Reading the interface of a minibinder against a DUF3126 protein

The target is a DUF3126 family protein from Hyphomicrobiales, possibly just one domain of it.

Target sequence: MKPEEIKKLDAYFKRMFGPSFAVRARPRKDDSCEVYRNDEFVGVVYLDDEDGDRSFNFSMAILDVDLDA

Starting design, a 94-residue minibinder: SPLSREAERRAIPAFADAVLDKKDELKKSGNLGAVADKMLESVGDAIRELGMAKDVSVDLDKKTVTIILKKTGETVIANLKSQVDAMISYFANN

Co-folded model of the target and the binder:
């Protein structure tokens, strides 16, 4: 992804989920970027550009142990 | 531990990356199991590149990636069987 798009996604995640969230580039991965919360890796955003309509899909793996409070 | 959870959590997007990287091969393959084996090895390689593990091993029969963490010595087993099975089912029917 372009640095400008990562900056926009970073602002969006902070707006939607709070200032503890950050979006960072992935080395050698053009069509995705990483999402962190308090410096902990939480998931990946994938660019979906199939029909010329650009969208971004956030995928977060939630482990069974993550559900225990 | 937080480190063991991160290692396990990272295996899933590493597999998703492998699916995207091999999408064309998956569409054309007459042997999805062989492509899945390559993808599991690729997950192992991706985990090694993160630098958090002192050892990574792949069990192609069990569809697991075993990770031994540098900092704690903990053993983490990422089970990717459901991801492999879902991928094979999807590409076999499409």
């Amino acid at each position: 992804m372009k640095p400008e798009e990562i900056k926009k996604l970073d602002a969006y995640f902070k707006r939607m989920f709070g200032p503890s969230f950050a979006v960072r580039a992935r080395p050698r991965k053009d069509d995705s970027c990483e999402v962190y919360r308090n410096d902990e890796f939480v998931g990946v955003v994938y660019l979906d550009d199939e029909d010329g309509d650009r969208s971004f899909n956030f995928s977060m793996a939630i482990l069974d142990v993550d559900l225990d409070a | 531990s937080p480190l063991s959870r991160e290692a396990e959590r990272r295996a899933i997007p590493a597999f998703a990356d492998a699916v995207l990287d091999k999408k064309d091969e998956l569409k054309k393959s007459g042997n999805l199991g062989a492509v899945a084996d390559k993808m599991l090895e690729s997950v192992g390689d991706a985990i090694r590149e993160l630098g958090m593990a002192k050892d990574v091993s792949v069990d192609l029969d069990k569809k697991t990636v075993t990770i031994i963490l540098k900092k704690t010595g903990e053993t983490v087993i990422a089970n990717l069987k459901s991801q492999v099975d879902a991928m094979i089912s999807y590409f076999a029917n499409n």

The site spans the target's strands and nearby loops and helix. Target F41, V44, Y46, A61 and L63 offer nonpolar surface, R26, R28 and K29 carry positive charge, and E34, E40 and D66 carry negative charge. The binder meets them mainly with its first helix, where substitutions sit unless noted. Structures and binding changes alike come from a computational model, with nothing measured.

The first candidate is A16L+F91Y. Binder A16 only grazes target Y46, and F91, in the third helix, has no stable target contact. Relative to the starting design, the pair strengthens the predicted association and becomes the running best. L16 now rests against target Y46, while Y91 stays off the interface. Binder D17 gains a hydrogen bond to target Y46, and binder K23 a salt bridge to target E50. Leucine plausibly fills space beside the ring, though neither substitution is tested alone.

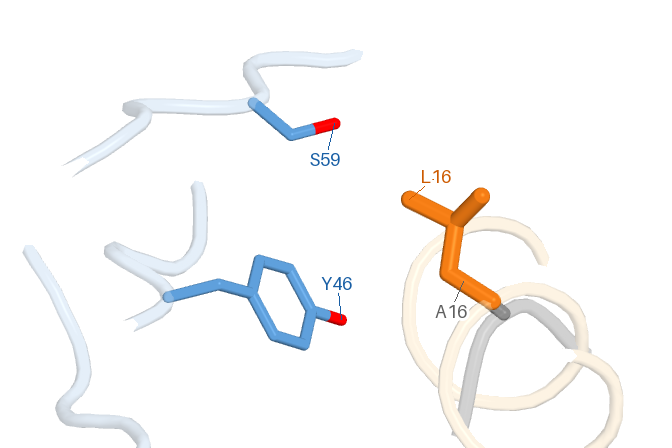
A16L beside target Y46 and S59, with the old side chain gray, the new one orange and target residues blue. In every panel, a dashed line is a polar contact in that particular model; the discussion ignores those that don't recur across predictions.

Next comes R9K+P13I. Binder R9 forms salt bridges with target E40 and D66 and touches F41 and L63. Binder P13 lies against target F41 and V44, with a backbone hydrogen bond to Y46. The prediction is that R9K+P13I greatly strengthens binding, so both are carried forward. K9 keeps target D66, F41 and L63 and adds A61, I13 covers target F41 and V44, and binder D21 gains a salt bridge to target K29. Isoleucine may suit both the greasy patch and the helix better than proline, but lysine may contribute too.

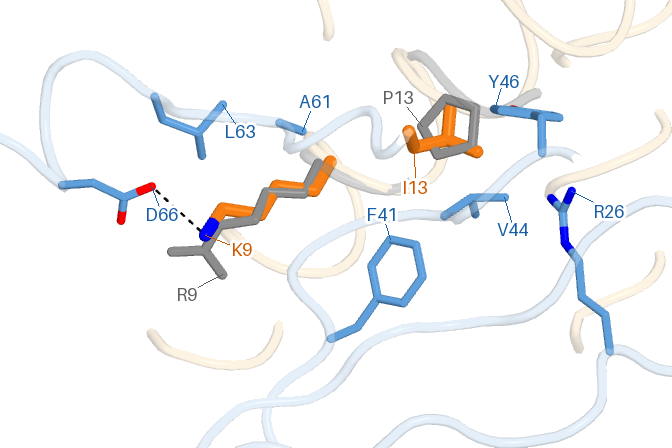
R9K+P13I among target F41, V44, A61, L63 and D66.

In L16M+D17Y, both original residues contact target Y46, and D17 also pairs with target R26. With these substitutions, modelled binding weakens. M16 shifts to target S59, and Y17 leans on target Y46 without aspartate's polar bonds. Binder R10 also ends up near target R26, so uncompensated positive charge may be part of the cost.

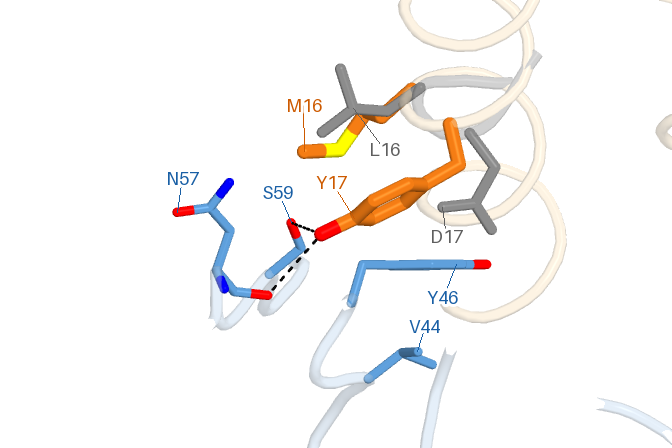
L16M+D17Y near target Y46 and S59, with the old binder overlaid on the new pose.

E8M+I13Y changes binder E8, which touches target L63, and I13, over target F41 and V44. Relative to the running best, the computed association is much weaker. M8 keeps its contact, while Y13 spreads across more surface and hydrogen bonds to the backbone of target S59 and A61. These added contacts do not explain the loss, though tyrosine may crowd its neighbors, since binder K9 leaves target F41.

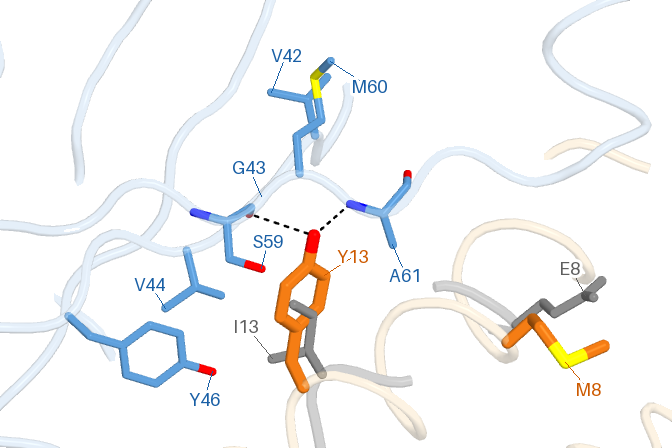
E8M+I13Y with target G43, V44, S59, M60 and A61.

D17F+E49W replaces binder D17, linked to target R26 and Y46, and E49, which reaches from the second helix to form a salt bridge with target R28. My reading of the model is that binding weakens sharply. No reliable pose emerges, so the new contacts are unknown. Removing acids that face basic residues is a plausible cause.

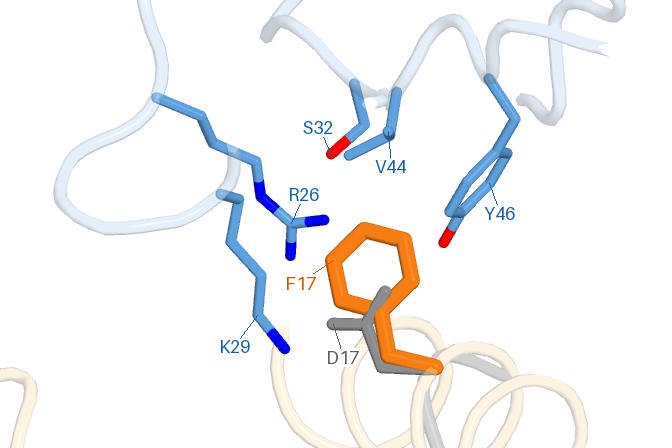
D17F overlaid on the earlier design's pose, near target R26, K29 and Y46.

K9Q+D17L alters the binder lysine paired with target D66 and the aspartate paired with target R26. With this pair, predicted binding falls steeply. Q9 hydrogen bonds to the backbone of target A61 and L17 touches target Y46, but both salt bridges disappear, and binder L16 loses that tyrosine. Neutral contacts seem a poor exchange for the charge pairs.

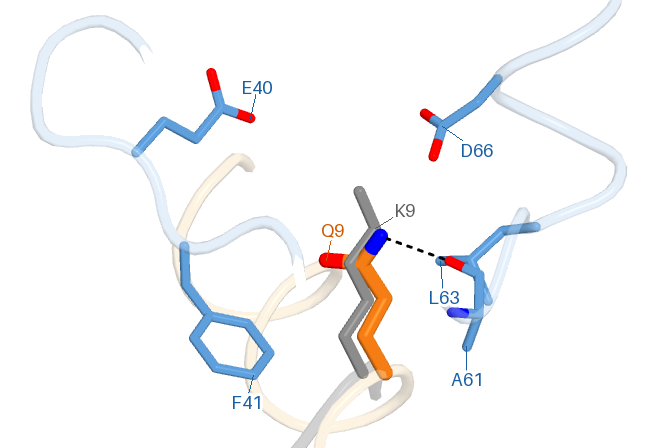
K9Q beside target F41, A61, L63 and D66.

P2H+L3P changes the binder's opening loop and the start of its first helix, where neither residue holds a lasting target contact. Relative to the running best, it strengthens the modelled association and is carried forward. H2 merely brushes target E40, P3 makes no stable contact, and binder R5 loses a salt bridge to target E40. The contacts do not explain the gain, although proline is generally well tolerated at the start of a helix.

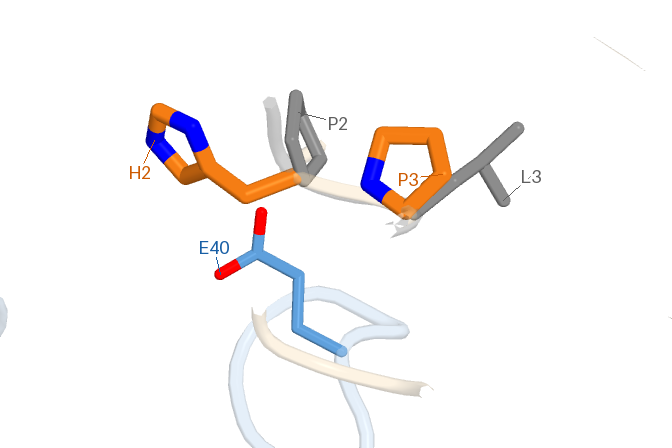
P2H+L3P near target E40.

In E6N+E8K, the original binder glutamates lie against target F41 and L63, respectively. The expectation from the model is that binding weakens. K8 still reaches target L63, but N6 hardly meets target F41, and binder K9 loses that ring too. Poorer coverage of the phenylalanine may be responsible.

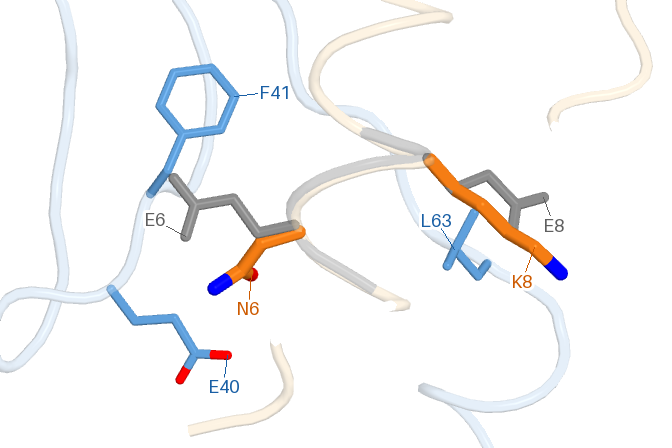
E6N+E8K with target E40, F41 and L63.

R10F+E49D replaces binder R10, which forms a salt bridge with target E34, hydrogen bonds to Y36 and lies along F41, and shortens the acid paired with target R28. With these changes, computed binding is far weaker. F10 retains only target F41, and D49 has no steady partner. Phenylalanine cannot supply arginine's polar bonds, and aspartate probably lacks the reach despite keeping the charge.

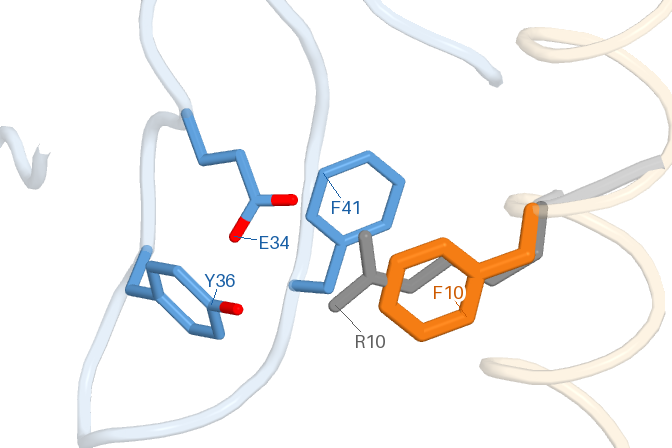
R10F beside target E34, Y36 and F41.

K9L+R10K changes the binder's partners for target D66 and E34. Relative to the running best, the predicted association weakens greatly. L9 preserves the nonpolar contacts but loses target D66, while K10 keeps target E34 and F41 but loses Y36. This suggests that packing at position 9 and charge at position 10 are not enough without those polar bonds.

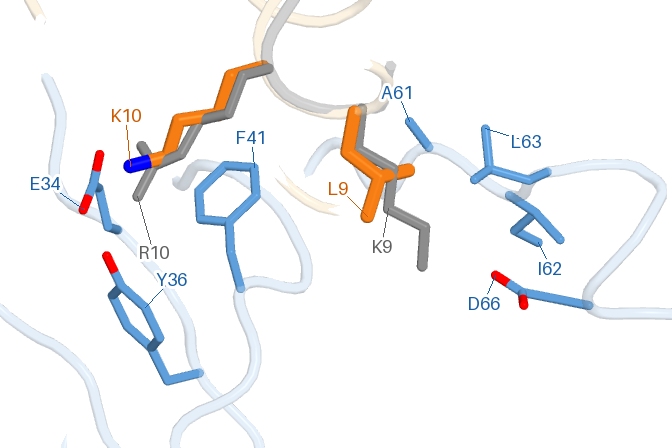
K9L+R10K among target E34, Y36, F41, L63 and D66.

L16P+D21E involves binder L16, against target Y46, and D21, paired with target K29. My guess, following the prediction, is that binding becomes much weaker. E21 keeps the salt bridge, whereas P16 scarcely reaches the tyrosine. A proline within the helix may also disturb the backbone.

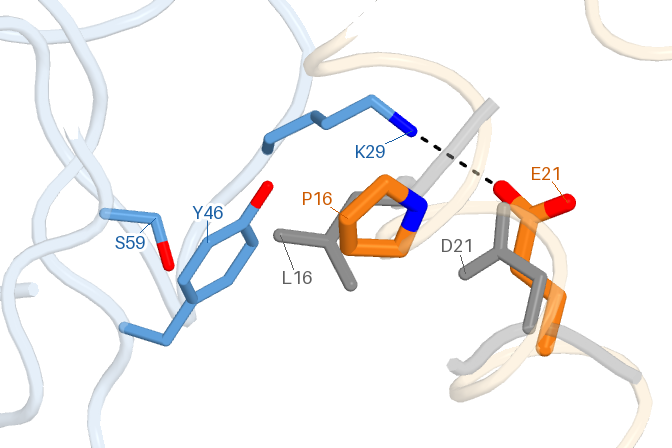
L16P+D21E near target K29, Y46 and S59.

L20A+E49P changes another binder leucine on target Y46, along with the glutamate facing target R28. With this pair, modelled binding drops sharply. Neither new residue holds a target contact. Alanine is probably too short, and proline gives up the charge while possibly straining the second helix.

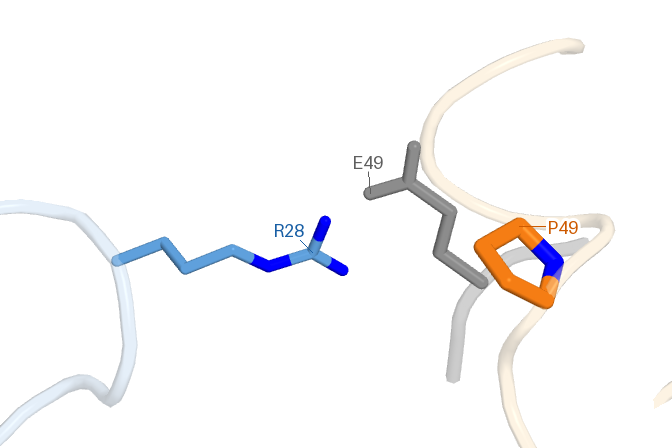
E49P beside target R28.

In I12V+L16Q, binder I12 lightly touches target A61 and L63, and L16 sits against target Y46. Relative to the running best, the computed association weakens. V12 falls out of contact, while Q16 stays on target Y46 and adds a hydrogen bond to S59. That bond may not repay the loss of nonpolar surface.

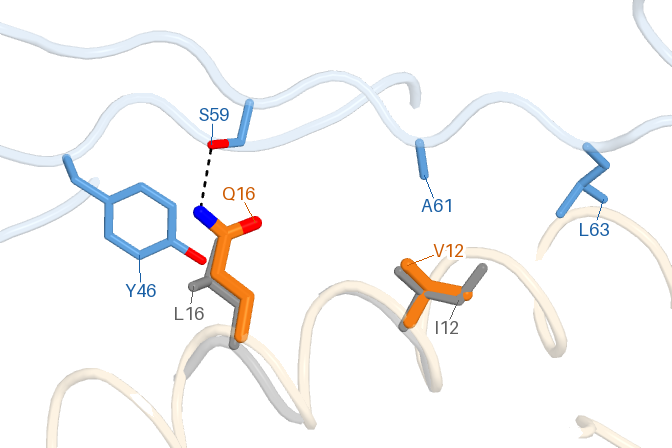
I12V+L16Q with target Y46, S59, A61 and L63.

K9R+I13P restores the starting residues where binder K9 pairs with target D66 and I13 covers target F41, V44 and A61. The model's verdict is that binding weakens greatly. R9 keeps that salt bridge and P13 regains its backbone hydrogen bond to target Y46, but neither touches target A61. Binder R5 and D21 lose salt bridges too. Lysine and isoleucine together appear to seat the helix better, though their separate shares remain unknown.

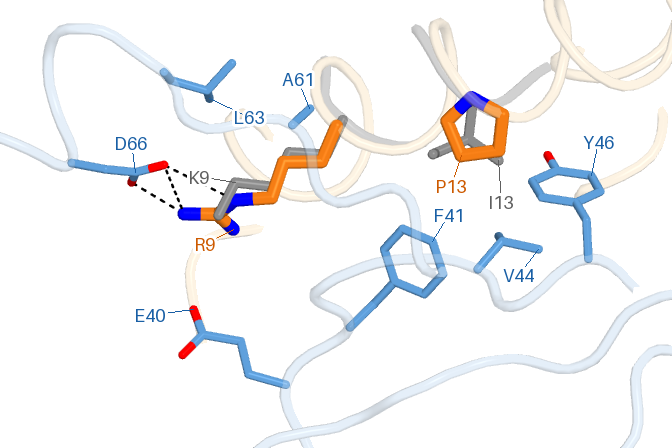
K9R+I13P among target F41, V44, Y46, A61 and D66.

E6M+R10D replaces two binder residues on target F41, with R10 also bonded to target E34 and Y36. With these substitutions, expected binding is far weaker, and the model cannot place the binder with confidence. Aspartate could be repelled by target E34.

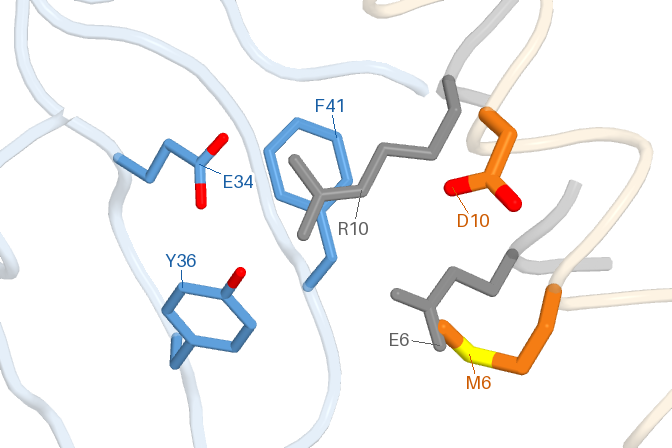
E6M+R10D with target E34, Y36 and F41.

R10A+E49Q puts neutral residues in place of the binder's partners for target E34 and R28. Relative to the running best, the predicted association is much weaker. The pose is too uncertain to read, but neither replacement can form a salt bridge, suggesting that removing these charges is costly even without reversing them.

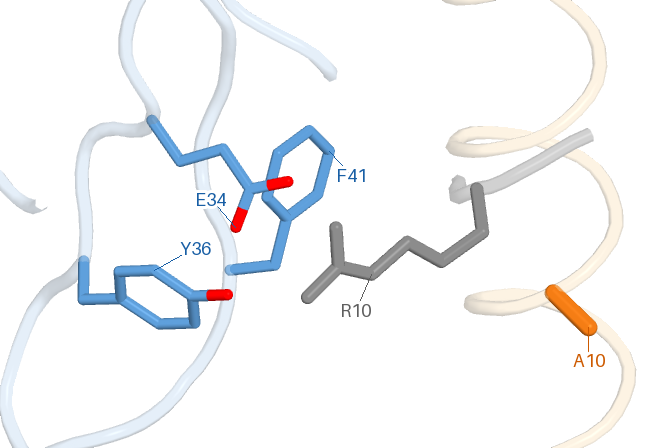
R10A with target E34, Y36 and F41.

R5V+D17M changes binder R5, which touches target L63 and V65 and pairs with D66, and binder D17, bonded to target R26 and Y46. My reading of the prediction is a large loss of binding. V5 keeps the nonpolar contacts and M17 meets target Y46, but their polar bonds are gone. Binder L16 leaves target Y46, and binder R10 sits near target R26. Lost charge pairing again seems a likely cause.

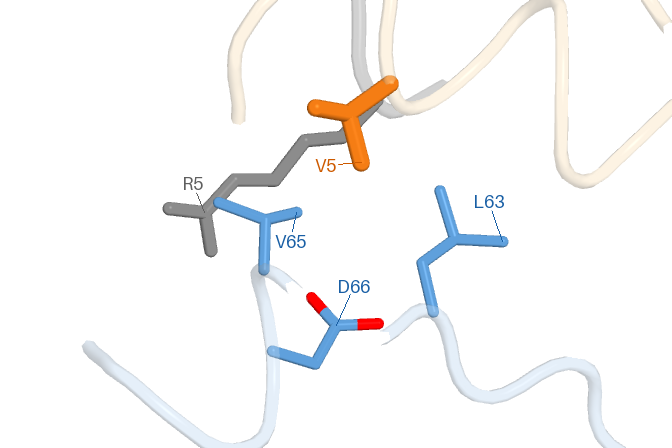
R5V beside target L63, V65 and D66.

R10E+E49M exchanges the binder arginine at target E34 and the glutamate at target R28. With this pair, computed binding weakens greatly, and no trustworthy pose is found. An acid facing an acid, together with a lost partner for target R28, would plausibly account for it.

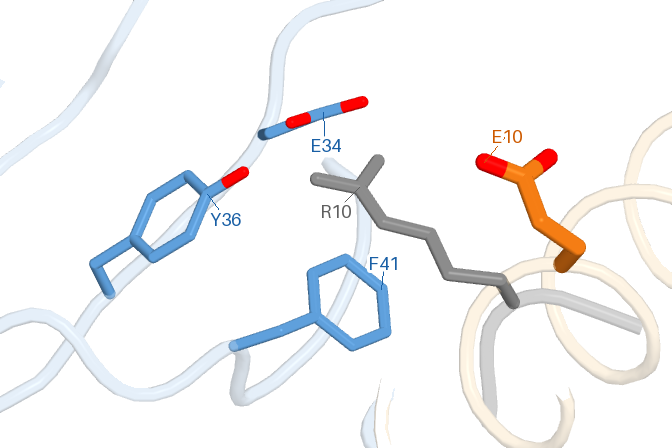
R10E with target E34, Y36 and F41.

The overall best design comes from the seventh candidate and carries P2H+L3P+R9K+P13I+A16L+F91Y. It is predicted to bind far better than the start, with a confidently modelled interface.

Final sequence: SHPSREAEKRAIIAFLDAVLDKKDELKKSGNLGAVADKMLESVGDAIRELGMAKDVSVDLDKKTVTIILKKTGETVIANLKSQVDAMISYYANN

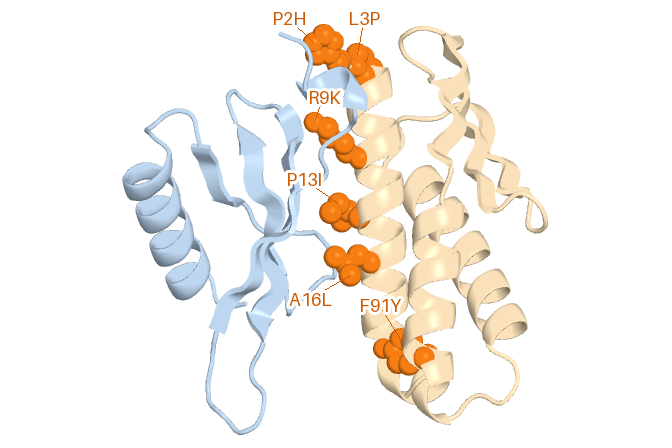
The whole final complex, with the target pale blue, the binder pale orange and side chains that differ from the start as orange spheres.

For this target, the predictions favor a helix with aliphatic side chains over the nonpolar patch: binder I13 on target F41, V44 and A61, and binder L16 and L20 on target Y46. Around them, they favor matched charges. Binder R5 and K9 face target D66, binder R10 engages target E34 and Y36, and binder D17, D21 and E49 meet target R26, K29 and R28, respectively.

Because the substitutions come in pairs, preferences at single positions are inferences. With that caution, the predictions argue against neutralizing or reversing the paired charges, shortening binder L20 or E49, and placing tyrosine at binder position 13 or proline at 13 or 16. They favor side chains that fit the nonpolar surface while leaving the surrounding salt bridges intact.